The target is a prophage protein from Lactococcus, and the sequence considered here may be a single domain of it. The site of interest combines helical surface with a neighbouring stretch of strand and a few loop residues. The binder is a nanobody (VHH) of 122 residues, whose three variable loops are called CDR1, CDR2 and CDR3.

Target sequence: MAFNSYMEWKEAVDKIGFNDVILGVKDTLDKNTLYIQIASSKVVGADNFKFVVGYTYNVVASVENVDSRLVAQLAELLDSGLEMIGFSDTSHLYNYSGNVYIPVGSKGQAWE

Starting nanobody: QLQLVESGGGLVQAGGSLRLSCTASGFTISLGWFRQGPGKEREFVASIKGLIGTTYYADSVKGRFTISRDNAKNTLYLQMNSLKSEDTAVYYCATKKLVQRGLQYRLRWGYWGKGTRVTVSS

Predicted starting complex, target first:
Amino acid sequence: MAFNSYMEWKEAVDKIGFNDVILGVKDTLDKNTLYIQIASSKVVGADNFKFVVGYTYNVVASVENVDSRLVAQLAELLDSGLEMIGFSDTSHLYNYSGNVYIPVGSKGQAWE
Amino acid sequence: QLQLVESGGGLVQAGGSLRLSCTASGFTISLGWFRQGPGKEREFVASIKGLIGTTYYADSVKGRFTISRDNAKNTLYLQMNSLKSEDTAVYYCATKKLVQRGLQYRLRWGYWGKGTRVTVSS
């Protein structure tokens, strides 16, 4: 799956219909919520300059069901599958993590 | 519970056209067409991503076949033009499911229809 910018990818994410999509991390995870953060950047050198050419974004999806439609649709937008990184018996939330690499857009910045 | 039902197969002369349909009875994500010719293994034909609609084609059908979907009718289509005898096969509709392997969850083609037969006469 190839996207030309973070915002192009984010538009597809928004069609999935999580209750909320949050940039960053939180101490507690809410149900049916997606959390997005930068995991790393890819930099290339040319002469005396370095250029960010893309970012790897990490997502964590906190969902009520292991076979959640939200998770299946999210997996379609990631470079690989998802890894279950946690489950809470008291809240019945399943936490899945995955990554996607997205090249920088015309402004050469994250989140654009 | 999820059912995929293909239709539109038949006998057609080489150079002709045929349109296949696949109706899904429930939620789907990526949808695709595969085919299995006589004495051959099942092979990929075309697919379409559910959210963004990106299409993919096997090299053998590029320019001749067009995949599309109608989300309102939950129906996948394959328009097959310029048919050749080597296109003779049973055509299968498929969608992906989330498959667990340990802690890893990956999308794999896992739901299949029963197929519809296409015969291209020379």

On the target, the helical part of the site comprises A12, K15 and I16, together with R69, V71, A72, Q73, A75, E76 and L77. Strands contribute L82, E83, M84 and Y96, and loops add M1, F3, V66, S80 and G81. Numbering runs sequentially along each chain and follows no antibody scheme.

All structures and binding effects here are model predictions, and experiments might show otherwise. Each mutant carries one or more substitutions in the nanobody and is compared with the reference, the best design so far. The first reference is the starting nanobody, which cannot be placed on the target with any certainty.

What happens with K49R/L51Y, which enlarges two side chains in CDR2?

Result: The mutant scores below the reference. Arginine keeps the positive charge at 49, while tyrosine puts an aromatic ring in place of an aliphatic chain at 51. Neither design has a dependable pose, so contacts cannot explain the difference, and the starting nanobody remains the reference.

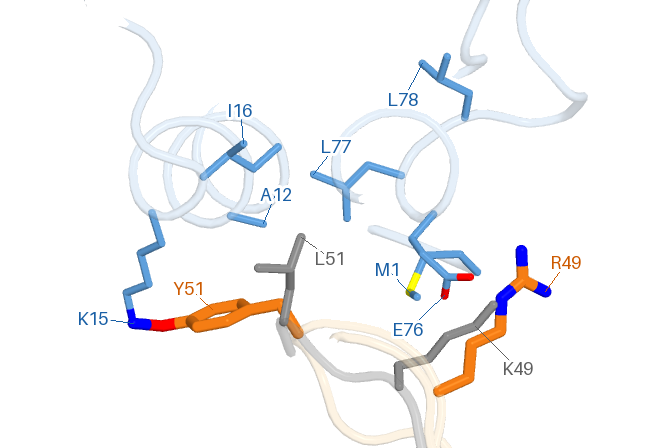
K49R/L51Y with target residues including A12, K15, I16 and E76, with old side chains in gray, new ones in orange and target residues in blue. In every panel, a dashed line is a polar contact in that particular model; a bond that most other predictions lack is treated as absent in the text.

How does L107K, which brings a positive charge into CDR3, affect the design?

Result: It is predicted to impair binding and is dropped. Lysine is generally harder to bury than leucine, which could matter if this position faces the target. That is only a conjecture, since the nanobody's placement is uncertain both before and after.

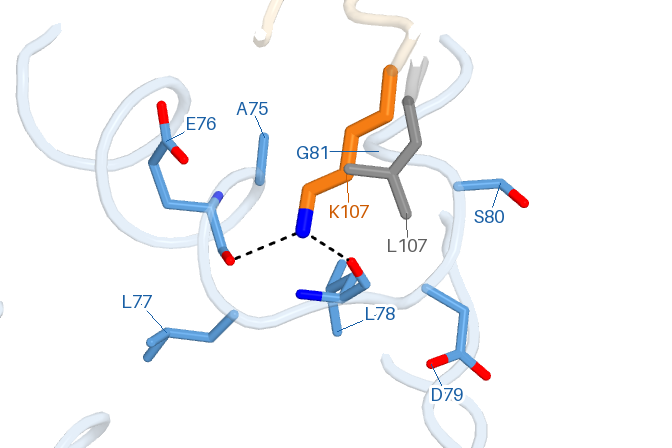
L107K with target residues A75 through G81, the old binder laid onto the new pose.

Suppose CDR2 loses a charge and CDR3 gains a larger ring: how does K49A/Y105W fare?

Result: This pair comes out behind in the prediction. Alanine removes most of the lysine side chain, and tryptophan exchanges a phenol for a bulkier indole. No reliable binding mode emerges, and the loss cannot be assigned to either substitution alone.

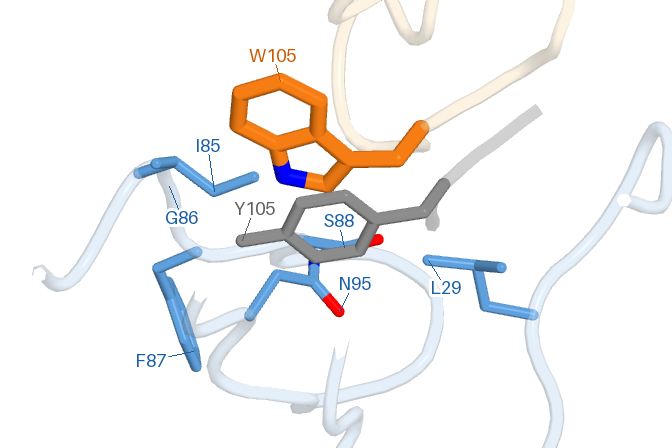
Y105W with target residues including I85, F87 and N95, the old binder superimposed on the new pose.

What follows from S30T/L98D, with one substitution in CDR1 and one in CDR3?

Result: Predicted affinity decreases, and the reference stands. Threonine adds only a methyl group to serine, whereas aspartate turns a hydrophobic position into an acidic one. The second change is chemically the more drastic, but with both made together and the pose unresolved, their effects cannot be separated.

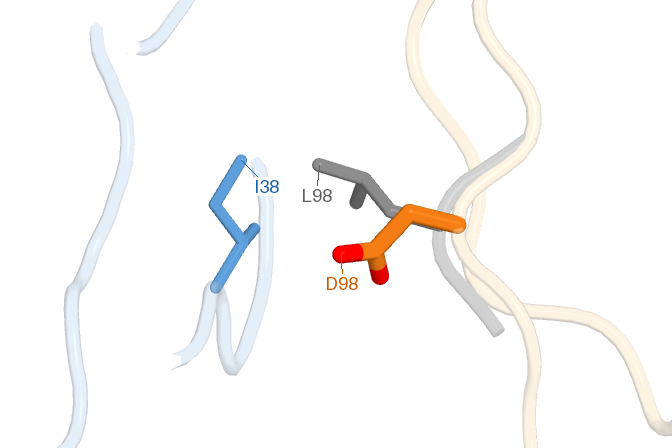
L98D with target I38, the old binder laid onto the new pose.

Where does G50E/L51Y, a change to adjacent CDR2 residues, rank?

Result: It scores below the reference. Replacing glycine with glutamate adds a charge and restricts the shapes the backbone can take, and the placement remains doubtful. Both mutants containing L51Y fall behind, which may count against a ring at 51, although each has a second substitution that could be responsible.

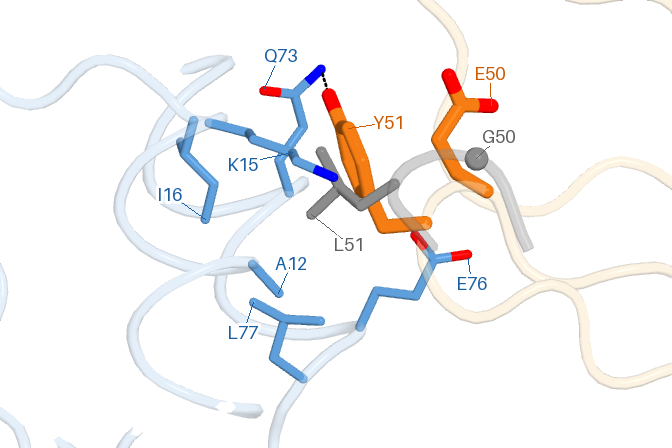
G50E/L51Y with target A12, K15, I16, Q73, E76 and L77.

What does T54F do, further along CDR2?

Result: The mutant comes out behind in the prediction and is set aside. A small polar side chain becomes a large hydrophobic one, but extra hydrophobic surface generally helps only when it meets a matching surface. There is no trustworthy pose to show what this ring meets.

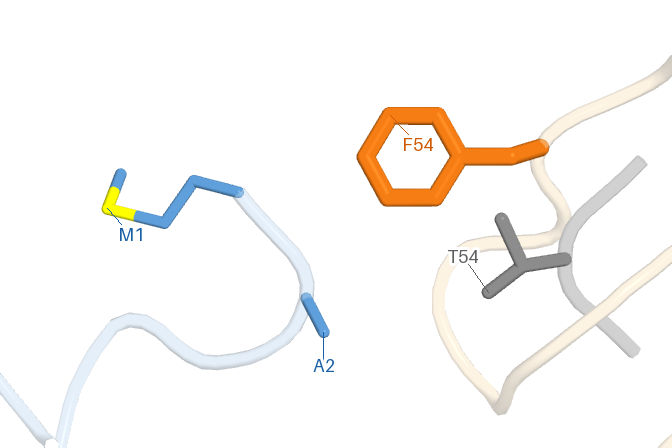
T54F with target M1 and A2.

What is the effect of I29M/K49N, which alters both CDR1 and CDR2?

Result: The pair is predicted to impair binding and is dropped. Methionine replaces a branched side chain with a longer, flexible one, and asparagine shortens and neutralizes position 49. Again there are no dependable contacts to interpret.

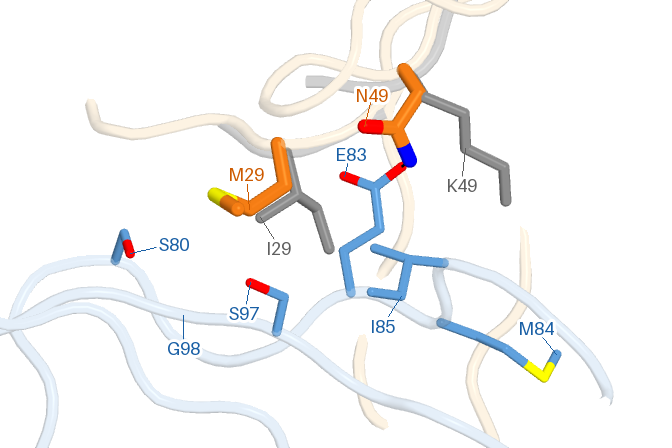
I29M/K49N with target residues including S80, E83 and M84, the old binder laid onto the new pose.

And I52W, which puts the largest side chain into the middle of CDR2?

Result: Predicted affinity decreases, so the starting nanobody is still the reference. The indole may be too bulky for this part of the loop, though the modelled complex is too uncertain to establish that.

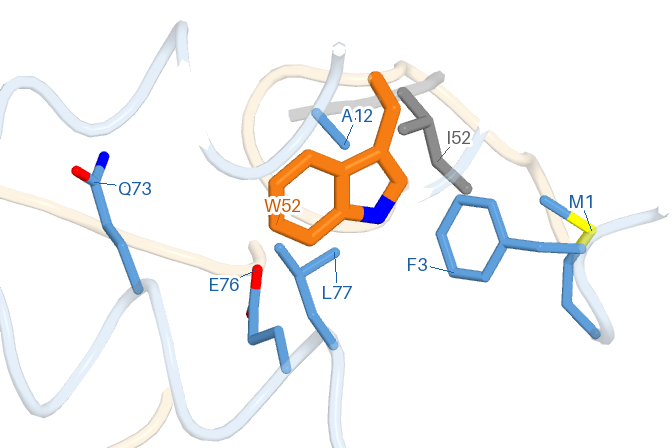
I52W with target residues including M1, F3, A12 and L77.

What comes of I29V, which shortens a CDR1 side chain by one carbon?

Result: The modelled interface improves, and this mutant becomes the reference. The nanobody now takes a well-defined position, with its V29 against target A72 and Q73. Valine keeps the branching of isoleucine in a smaller volume, so a plausible reading is that it lets CDR1 sit closer to the helix.

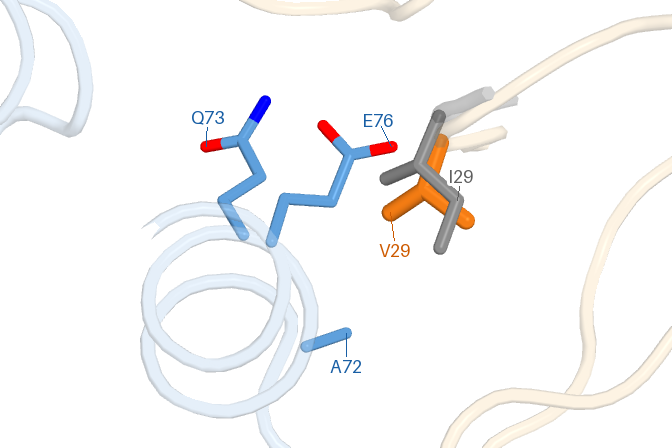
I29V with target A72, Q73 and E76.

With V29 in place, how does the design respond to F27K/Y105M, which replaces two aromatic residues?

Result: It scores below the reference, and both rings are retained. In the reference, binder F27 lies against target R69, A72 and Q73. Binder Y105 rests on target L82, M84 and Y96, and its backbone hydrogen bonds to that of L82. The mutant loses the defined pose. A lysine near target R69 may be repelled, and methionine may cover the strand surface less well, but either could account for the outcome.

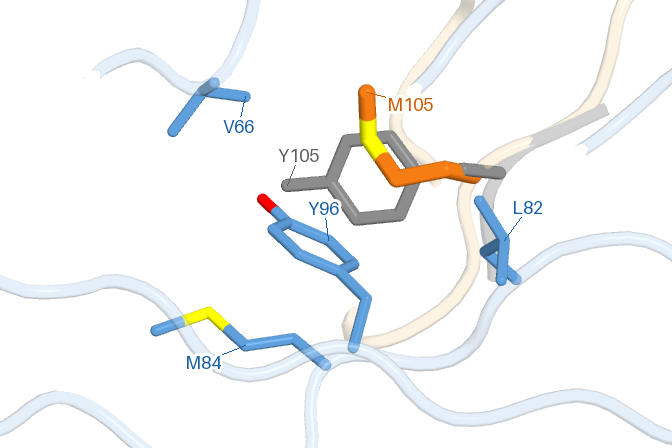
Y105M with target V66, L82, M84 and Y96.

What about F27L alone, which removes the ring but stays hydrophobic?

Result: The modelled interface deteriorates. The contacts of binder F27 with target R69, A72 and Q73 give way to an uncertain placement of the whole nanobody. This single substitution suggests that hydrophobicity is not enough at 27, and that the size or flat face of phenylalanine matters. F27 stays.

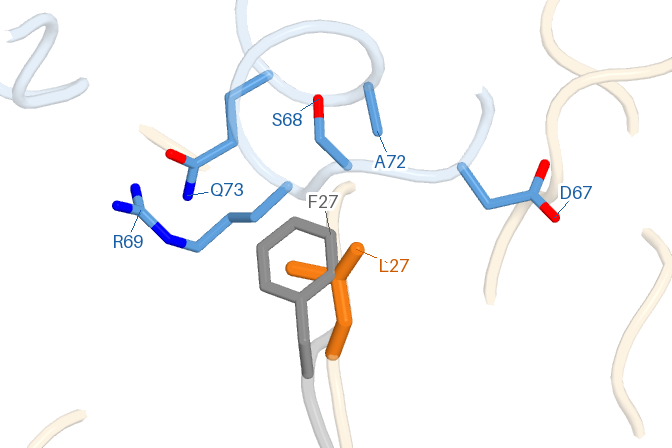
F27L with target D67, S68, R69, A72 and Q73.

How does L51V, a smaller aliphatic residue in CDR2, compare?

Result: Predicted affinity is about unchanged, and the reference is kept. Binder L51 touches target K15, I16, Q73 and L77. V51 keeps I16 and Q73, trades the others for target A12, and adds a hydrogen bond from its backbone to target E76. Elsewhere, binder L98 gains target V71, while binder F27 loses Q73. The gains and losses appear to cancel.

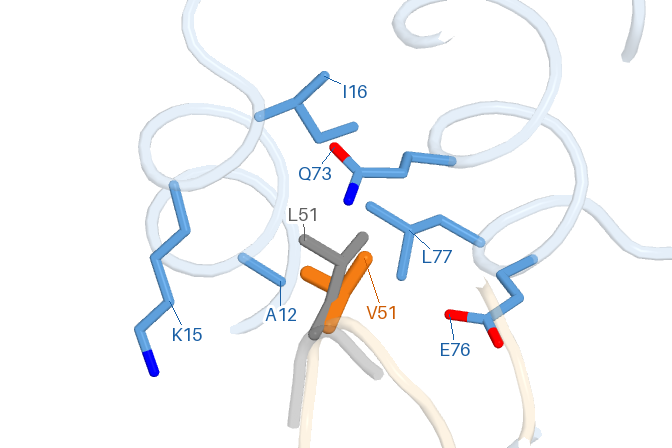
L51V with target A12, K15, I16, Q73, E76 and L77.

What happens when F27Y/S30N introduces a ring hydroxyl and an amide into CDR1?

Result: The mutant scores far below the reference and is discarded. In the reference, binder S30 hydrogen bonds to target E76 through both backbone and side chain, while binder F27 covers target R69, A72 and Q73. In the mutant, the pose is no longer reliable. Asparagine may be too long to reproduce the serine geometry, or the tyrosine hydroxyl may fit poorly against the helix, and the pair does not distinguish these explanations.

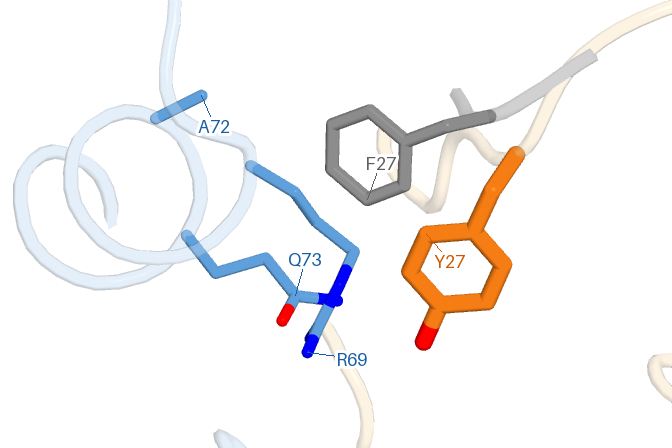
F27Y with target R69, A72 and Q73, the variant laid onto the earlier design's pose.

L51I keeps the size of the side chain and moves its branch point: what does that do?

Result: It is predicted to improve binding, and I51 joins V29 in the reference. Where leucine meets target K15, I16, Q73 and L77, isoleucine meets A12 and Q73 and makes a backbone hydrogen bond to target E76. Valine makes that bond too without an overall gain, so the contacts alone do not explain the result. Perhaps branching next to the backbone helps position the loop, while isoleucine also preserves the bulk that valine gives up.

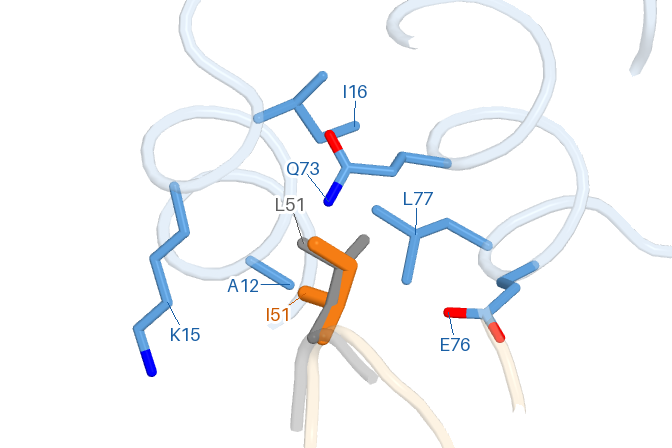
L51I with target A12, K15, I16, Q73, E76 and L77.

How does S30T/I52T fare, placing a threonine in both CDR1 and CDR2?

Result: Predicted affinity increases greatly, and both substitutions are carried forward. Binder T30 keeps the backbone and side-chain hydrogen bonds to target E76. At binder position 52, contact shifts from target M1 to F3. The added methyl at 30 may hold the hydroxyl in a useful orientation, and the smaller, more polar residue at 52 may suit the surface near the target's N-terminus. Neither is tested alone, so the credit belongs to the pair. S30T also appears in a losing mutant with L98D, a reminder that a pair's outcome is no verdict on each member.

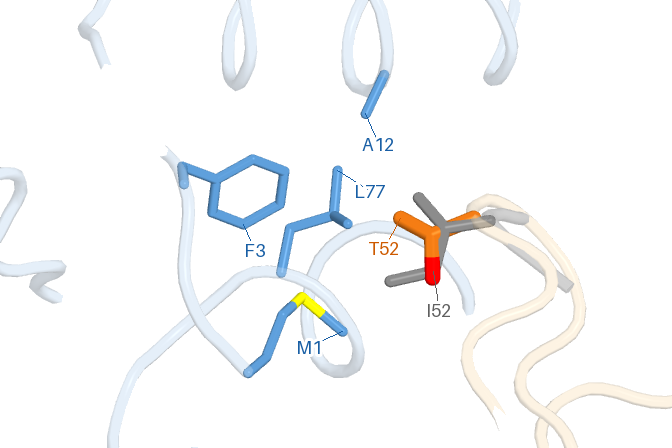
I52T with target M1, F3, A12 and L77.

What does L98F, an aliphatic-to-aromatic substitution in CDR3, bring?

Result: The modelled interface deteriorates sharply, and leucine is kept. Binder L98 sits against target V71 and A72, while F98 retains V71, loses A72 and reaches target L82 and Y96. Touching more residues need not mean fitting better. The rigid ring may crowd the space between helix and strand and disturb the rest of CDR3.

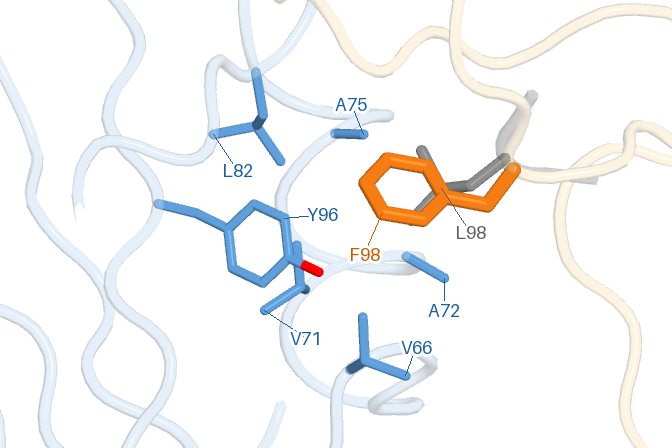
L98F with target V66, V71, A72, A75, L82 and Y96.

What is the outcome of R101S/G110Y, which removes a charge from CDR3 and adds a ring?

Result: The mutant comes out ahead in the prediction and becomes the reference. Neither position has a persistent contact with the target, before or after, but binder L98 gains contact with target L82. The effect is therefore probably indirect, perhaps through the shape or stiffness of CDR3. Which substitution contributes more is unknown.

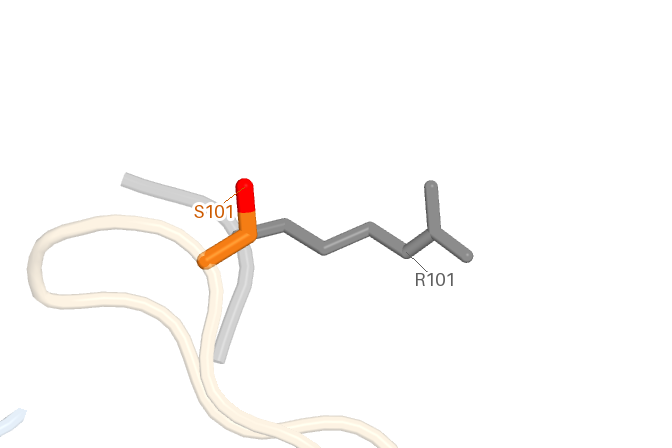
R101S, with no target residue close enough to be drawn.

How does Y56F, which removes a hydroxyl just beyond CDR2, affect the design?

Result: It scores about level with the reference, and Y56 is retained. Either ring only grazes target M1, so the hydroxyl seems to matter little to the interface.

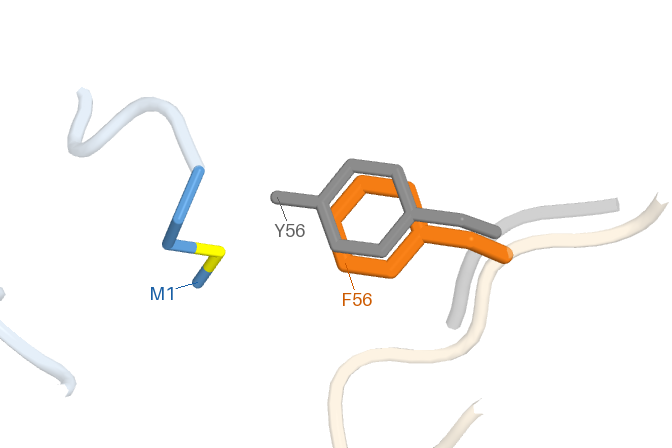
Y56F with target M1.

The best design of the series carries I29V/S30T/L51I/I52T/R101S/G110Y. It scores far above the starting nanobody, and its interface is predicted with confidence.

Final nanobody: QLQLVESGGGLVQAGGSLRLSCTASGFTVTLGWFRQGPGKEREFVASIKGITGTTYYADSVKGRFTISRDNAKNTLYLQMNSLKSEDTAVYYCATKKLVQSGLQYRLRWYYWGKGTRVTVSS

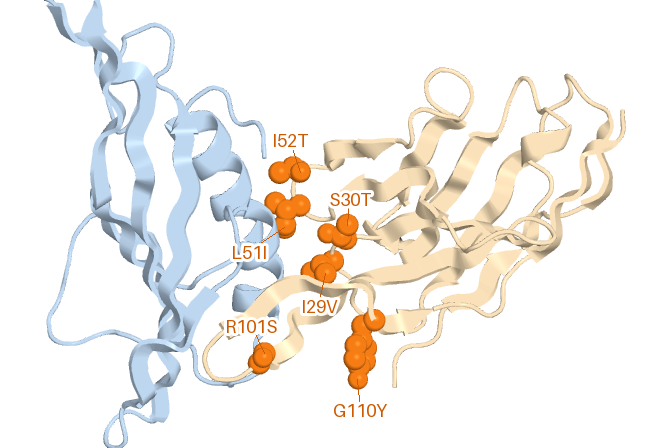
The whole final complex, with the target in pale blue, the binder in pale orange and the side chains that differ from the start as orange spheres.

What, then, does this target want from a binder? The predictions favor a cluster of hydrogen bonds around target E76. Binder T30 contributes through its hydroxyl and backbone, binder G50 and I51 through their backbones, and binder K49 bonds to the backbone of E76. Close packing surrounds this polar centre: binder F27 lies on target R69 and Q73, binder V29 on target A72, Q73 and E76, and binder L107 on target A75 and E76. In the final complex, binder I51 spans target A12, K15, I16, Q73 and L77, and binder T52 touches target F3. The favored side chains are phenylalanine at 27, a compact valine at 29, isoleucine at 51, and threonines at 30 and 52 taken together.

Along the strand, the predictions favor backbone pairing by CDR3, with binder L103 bonded to target M84 and binder Y105 to target L82. The Y105 ring covers target M84 and Y96, while a leucine at binder position 98 fits against target V71 and L82. Binder S101 and Y110 appear to help as a pair from outside the interface.

The predictions argue against leucine at 27 and phenylalanine at 98, and against the pairs F27K/Y105M and F27Y/S30N. Large rings at 52 or 54 and lysine at 107 also fare worse, as do the pairs that alter K49, put tyrosine at 51 or put aspartate at 98, though these comparisons lack a dependable pose. Overall, the modelled site favors modest adjustments of size and branching over added bulk or charge at its contact positions.